# A nanobody against LURP-one-related 7

The surface this nanobody covers combines strands, loops and a stretch of helix, with charged side chains among nonpolar ones. It belongs to Protein LURP-one-related 7 of Arabidopsis thaliana. Every structure and binding outcome here is computed, and none is measured.

Target sequence: MADSETPYHPDPEDLRRIPVDLFASKKLPGLSSGDLGFADSSEHLVFILRKSSSSLKSLLDSSGVPLFSISRLHNGVWELHKGDVEKRKDLVLTVKRTSKRFSKTESEVSFAGESSENLVIKGVPFQKSCTIYSQDSIVAQTSLMYKLRQIYVGRSKFRLTIFPGSIDHSLVVAMVAIFLQG

Starting nanobody: ELQLVESGGGLVQAGGSLTVSCAASGRTFEEYAMGWSRQAPGKERELVAAITEGGATMYADTVKGRFTISRDNAKNTLYLQMNSLKPEDTAMYYCAADQWFGSQGYQYLDYWGQGTQVTVSG

Modelled complex:
């Protein structure tokens, strides 16, 4: 496009930014039994969700390096901490359910530190319905893989679409995992 | 491996109440989404109620308002409180667990119990 379409000449950065799809699956090449994998459209692992022998869960990169730990407090608030080296390392965010009406759930994400804007997650966990909002903008959204289920029968749980923005994809995956666990 | 054992089934009169339980052993129970399914004679197995690790619940329309699913993670036990029972609630009730976020359909649940019979006369 030329350099101003009204502007019809899109910003060069916009031309390089497209939504990213990740596919949640229990069976993928390279995925250990018992883990949940998040893969790209070519079935290459991007993130791994792993349960530990305690009630903690780890989010790992494709090489198995711990990125975050996920835990649930007795009061129902979820915490995300950096790393897996020590249990109480840096708190990154909390997720708290703010509303439940029938099967619809809303949760609020609060980032540790100042000046961070809270996010809102809305959906229906058992239908794998989850949309993350930053004010009026959609950060990420899950969808069911009805048309692709025949390719991934018994393996795929859902598709996660992450829209272009400033929020790290690993944080998005962590927030989705927390919301779907309730 | 997670093992599930149901108990508490029995004969009850229509309009009555019954609680069935599912004891879990092996792995930490609190890490699983859990559910109850039932199968009546000559019918397909159907998901009746489900509860996530964090306590969010879902119910089949046929039992909504009458049945309550709950979990006690300290005792590794899942419960189904059934009130206002009807003859059509007669079925084998199965406890089930899934490693990740539960499932919309029966075919995606990872662990199952052997079932406990609930019979509603009346």

Numbering runs sequentially along each chain, without an antibody scheme. Each round makes one or two swaps in the parent, the best design so far. The first parent has no reliably predicted pose.

## CDR2, with partners in CDR1 and CDR3

Round 1 swaps Ala56 to Tyr in CDR2, and the computed verdict is reduced binding. Neither version docks convincingly, so contacts cannot explain the difference. Ala56 stays.

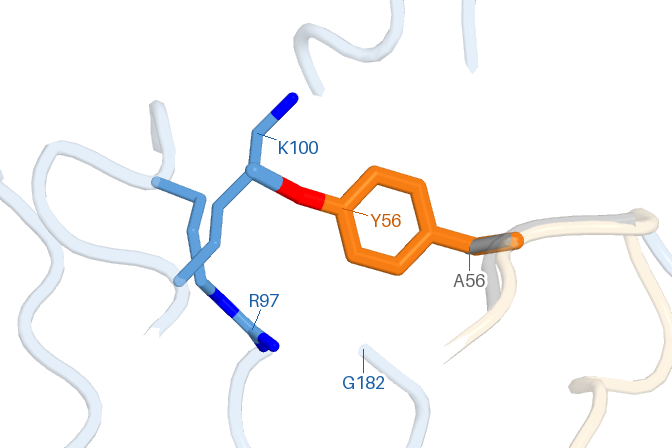
Ala56 to Tyr near target Arg97, Lys100 and Gly182, with the old binder laid onto the new pose (old side chain gray, new orange, target blue). Here and below, any dashes link polar atoms that lie close in one sampled model; the text goes by what most predictions agree on, which may be fewer bonds.

Round 2 pairs Ala56 to Ser with Gln104 to Ser in CDR3. For this variant, predicted binding strength grows greatly. A defined pose appears, in which the small, polar Ser56 hydrogen-bonds to target Arg97 and the backbone of target Gly182, while Ser104 only grazes target Phe126. The credit cannot be divided, and both serines enter the parent.

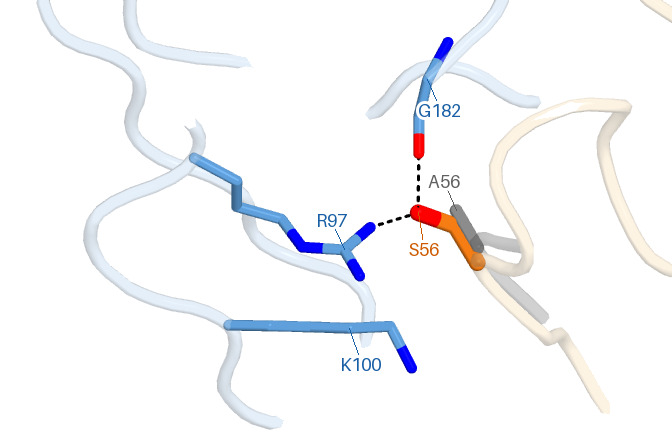
Ala56 to Ser near target Arg97, Lys100 and Gly182.

Round 3 takes Glu30 to Leu in CDR1 and Ala50 to Tyr in CDR2, and binding is expected to fall far below the parent's. In the parent, Glu30 hydrogen-bonds to target Ser55 and Ala50 rests against target Phe126. The variant has no dependable pose. Leucine's side chain cannot hydrogen-bond, and tyrosine may crowd the target's ring. Neither swap is kept.

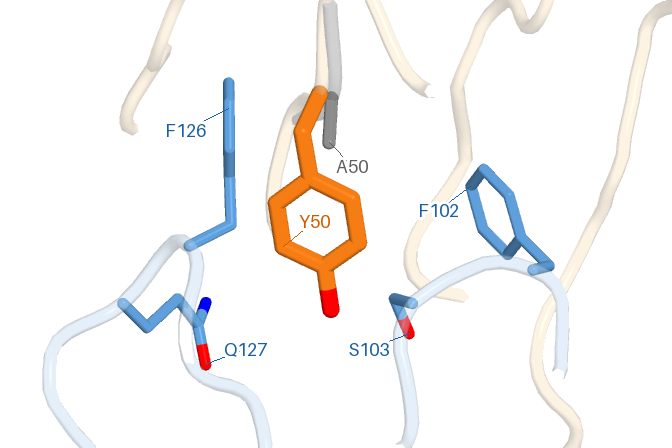
Ala50 to Tyr near target Phe102, Ser103, Phe126 and Gln127, with the old binder laid onto the new pose.

In round 4, introducing Met34 to Glu in CDR1 and Ser104 to Gln is predicted to lower binding sharply. The pose again becomes uncertain. Met34 has no consistent target contact, but this position usually faces a nanobody's core, where a charge is costly. Undoing Ser104 may also matter. The parent stands.

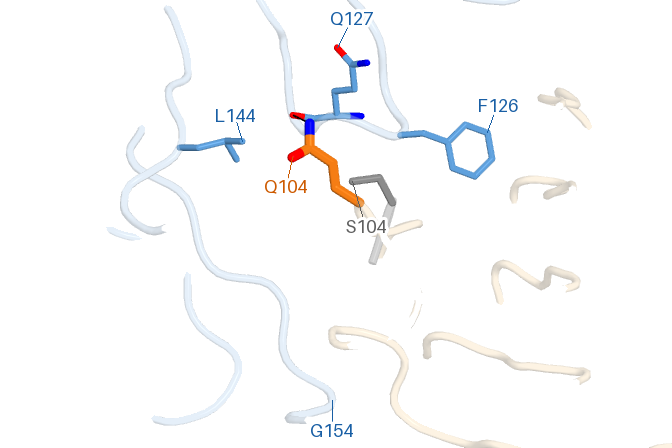
Ser104 to Gln near target Phe126, Gln127, Leu144 and Gly154.

With Glu30 to Tyr and Ala50 to Asn in round 5, the modelled binder grips the target worse. Tyr30 trades glutamate's bond to target Ser55 for packing and hydrogen bonds along the backbone of target Ser54 and Ser55, and binder Glu31 also gains contacts there. Asn50 still meets target Phe126, although a polar amide may suit that ring less than alanine's methyl does. The added contacts do not explain the decline, and both swaps are dropped.

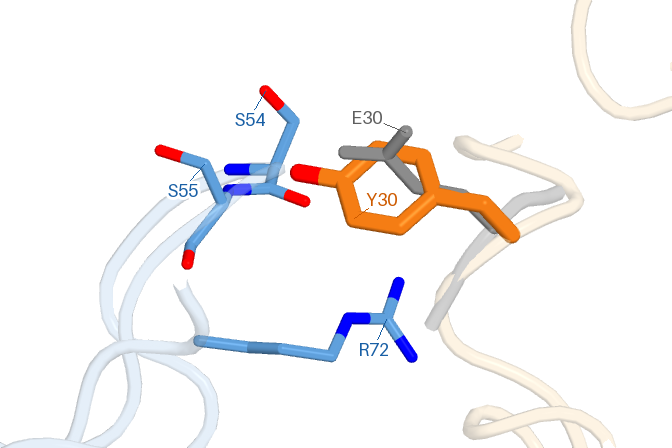
Glu30 to Tyr near target Ser54, Ser55 and Arg72.

## The target's helix and Phe126

As for Phe101 to Tyr in round 6, the binder ends up with far worse predicted binding. In CDR3, Phe101 nestles among target Leu36, Lys128, Phe158 and the helix residues Ala177, Leu180 and Gln181. Adding just a hydroxyl leaves no trustworthy pose, probably because this largely nonpolar pocket cannot accommodate it. Phe101 stays.

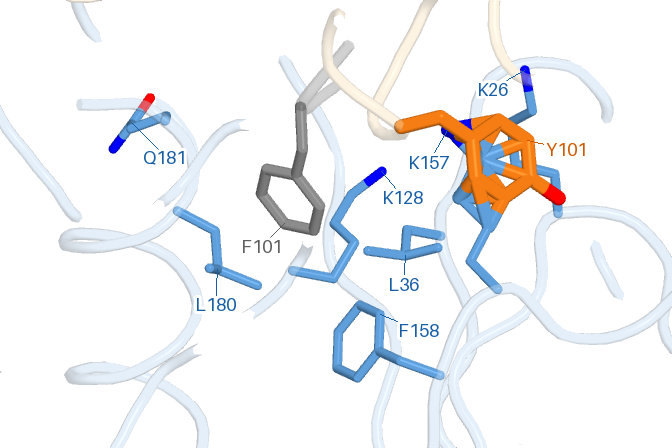
Phe101 to Tyr near target Leu36, Lys128, Phe158, Leu180 and Gln181.

Round 7 combines Ala50 to Gly with Leu109 to Phe in CDR3, and the computed verdict is much improved binding. Gly50 nearly loses touch with target Phe126, while Phe109 lies against that ring, where leucine had no lasting contact. Binder Thr52 and Ser56 now reach target Pro125, and binder Ser103 forms a backbone hydrogen bond with target Phe126. More room and an aromatic partner may together seat this target loop better. Both swaps are carried forward.

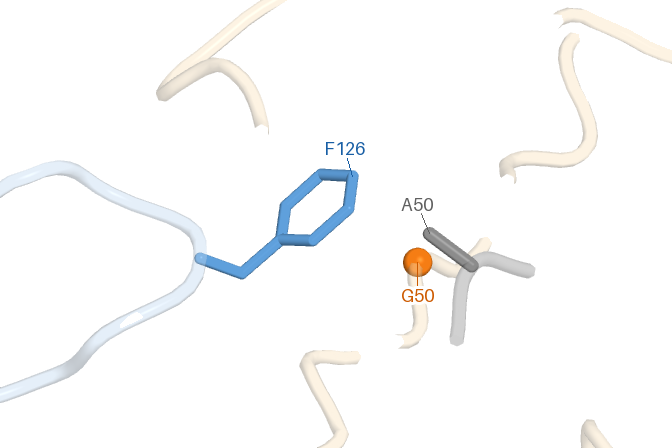
Ala50 to Gly beside target Phe126.

Round 8 tries Tyr59 to Met in CDR2 with Phe101 to Val, and predicted binding strength shrinks. The backbone of Met59 bonds to target Ser103, a contact Tyr59 lacked. Val101 still reaches target Lys128, Leu180 and Gln181 and adds Phe126, but loses Leu36, Phe158 and Ala177. Valine is plausibly too short for the pocket, though its effect is not isolated. The parent is unchanged.

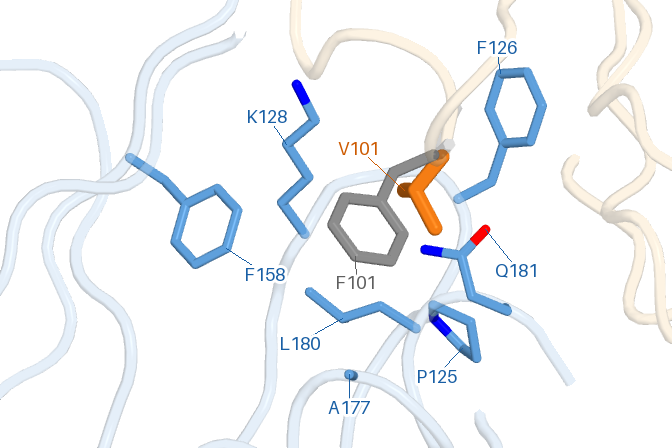
Phe101 to Val near target Phe126, Lys128, Phe158, Ala177, Leu180 and Gln181.

## CDR1 along target Lys51 to Ser55

Round 9 makes Glu31 to Asn and Ser104 to Tyr, and binding is expected to stay about level with the parent. Asn31 keeps the backbone bond to target Lys51 and shifts its packing from there to target Ser55. Tyr104 retains target Gln127 and adds Tyr146, but binder Ser103 loses its bond to target Phe126. Gains and losses may cancel, and position 104 apparently tolerates bulk. Neither swap is kept.

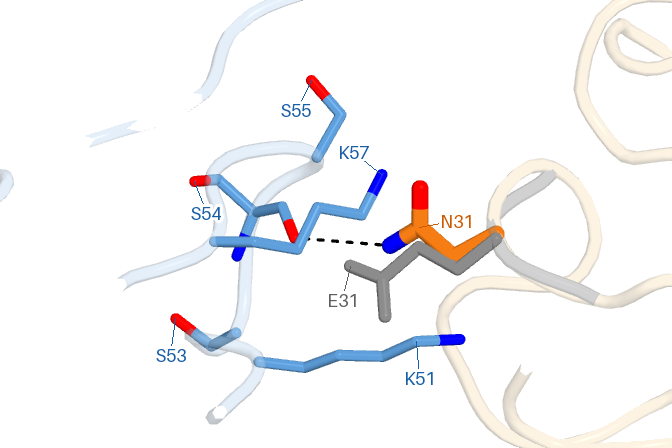
Glu31 to Asn near target Lys51, Ser54, Ser55 and Lys57.

In round 10, introducing Glu31 to Asn with Glu53 to Trp in CDR2 is predicted to lower binding. Asn31 bonds to target Lys51, Ser54 and Lys57. Glu53 had formed salt bridges with target Lys57 and Arg72, and tryptophan replaces these with broader packing that includes target Trp78. Because Asn31 appeared tolerable in round 9, losing the charge at 53 is the likelier cause. The parent stands.

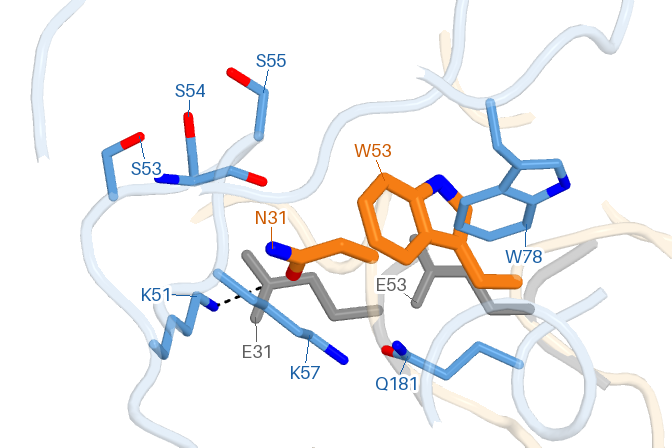
Glu53 to Trp and Glu31 to Asn near target Lys51, Lys57, Trp78 and Gln181.

With Glu31 to Asp and, in CDR2, Met58 to Tyr, the round 11 binder is predicted to grip slightly better. The shorter Asp31 keeps the charge and the hydrogen bonds to target Lys51 and Ser55, but no longer leans on that lysine. Tyr58 covers target Phe126 and Gln127 as methionine did. The contacts leave the small gain unexplained, and both swaps join the parent.

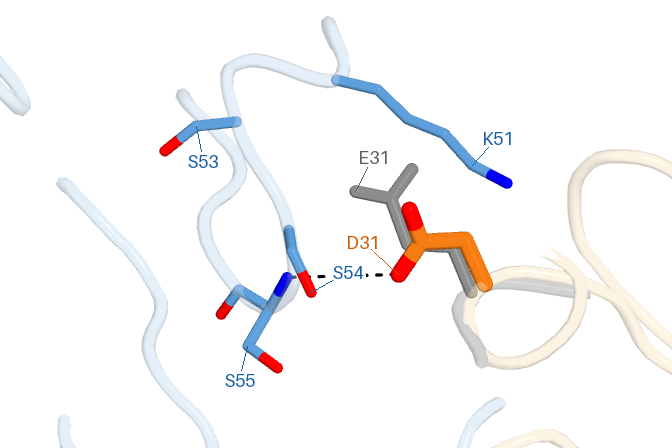
Glu31 to Asp near target Lys51, Ser53, Ser54 and Ser55.

## The middle of CDR3 and the edge of CDR2

As for Met34 to Val with Trp100 to Thr in round 12, computed binding ends up far worse. Binder residue 34 only brushes target Phe126 in either form. Trp100 spreads across target Asp35, Leu36, Leu49, Arg50, Lys51 and Lys57, whereas threonine retains only Leu36 and the hydrogen bond to target Gly34. Losing the broad indole probably hurts, though Val34 may contribute. Both swaps are dropped.

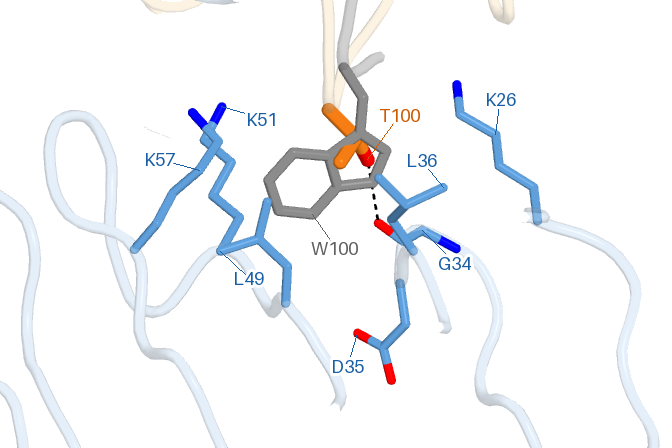
Trp100 to Thr near target Gly34, Asp35, Leu36, Leu49, Lys51 and Lys57.

Round 13 swaps Thr57 to Trp and Tyr58 to Glu, and the predicted verdict is essentially unchanged binding. Trp57 exchanges hydrogen bonds to target Lys100 and Ser103 for packing against target Lys100 and Phe102. Glu58 leaves target Phe126 but hydrogen-bonds to target Gln127. These opposite trades may offset each other, and the parent is retained.

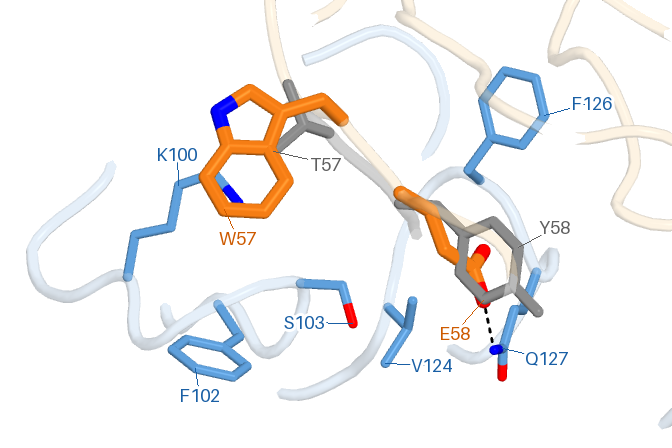
Tyr58 to Glu and Thr57 to Trp near target Lys100, Phe102, Ser103, Phe126 and Gln127.

For Gly102 to Trp in round 14, modelled binding strength shrinks greatly. Gly102 only skims target Phe126 and Lys128. Tryptophan presses against that phenylalanine, while binder Phe101 loses target Ala177 and the CDR1 contacts rearrange. The tight space or the loop's shape may call for glycine, which stays.

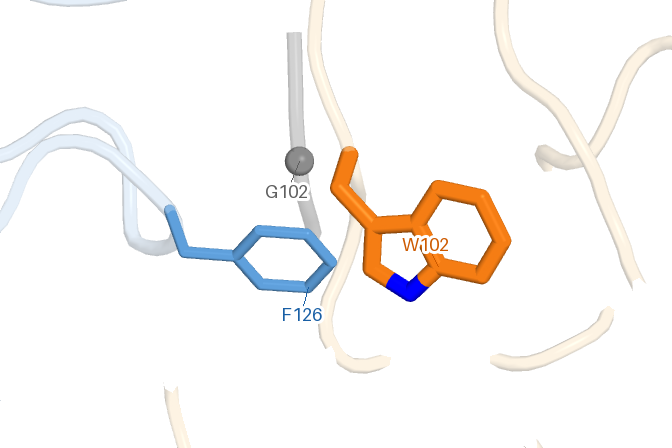
Gly102 to Trp beside target Phe126.

## The interface as a whole

The best design overall comes from round 11 and carries Glu31 to Asp, Ala50 to Gly, Ala56 to Ser, Met58 to Tyr, Gln104 to Ser and Leu109 to Phe. Its interface is confidently modelled, and its predicted binding is far better than the start's.

Final nanobody: ELQLVESGGGLVQAGGSLTVSCAASGRTFEDYAMGWSRQAPGKERELVAGITEGGSTYYADTVKGRFTISRDNAKNTLYLQMNSLKPEDTAMYYCAADQWFGSSGYQYFDYWGQGTQVTVSG

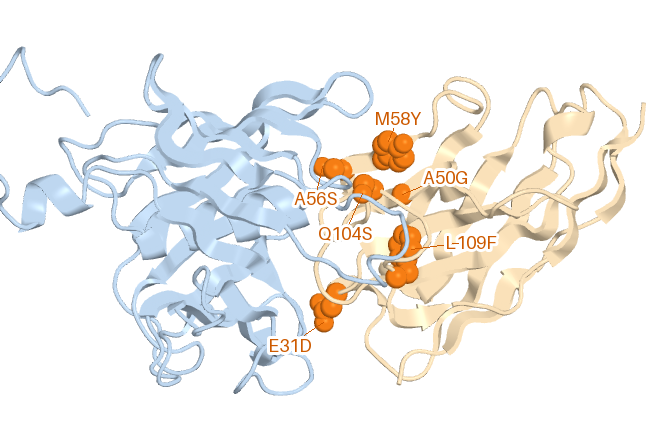
The final complex, with the target pale blue, the binder pale orange and side chains that differ from the start as orange spheres.

The predictions favor a CDR3 with a broad aromatic, Trp100, over target Leu36 and Leu49, a nonpolar Phe101 against the helix, and glycine at 102. Around target Phe126, they favor the binder's Gly50 and Phe109 as a pair. In CDR2, they favor an acid at 53 facing target Lys57 and Arg72, and a small hydrogen-bonding serine at 56 near target Arg97, though both readings rest on paired swaps. Binder positions 31, 57, 58 and 104 appear more permissive.

The predictions most directly disfavor a hydroxyl on the binder's Phe101 and tryptophan at 102. Paired swaps also argue against shrinking 100 or 101, placing a bulky or polar residue at 50, and replacing Met34.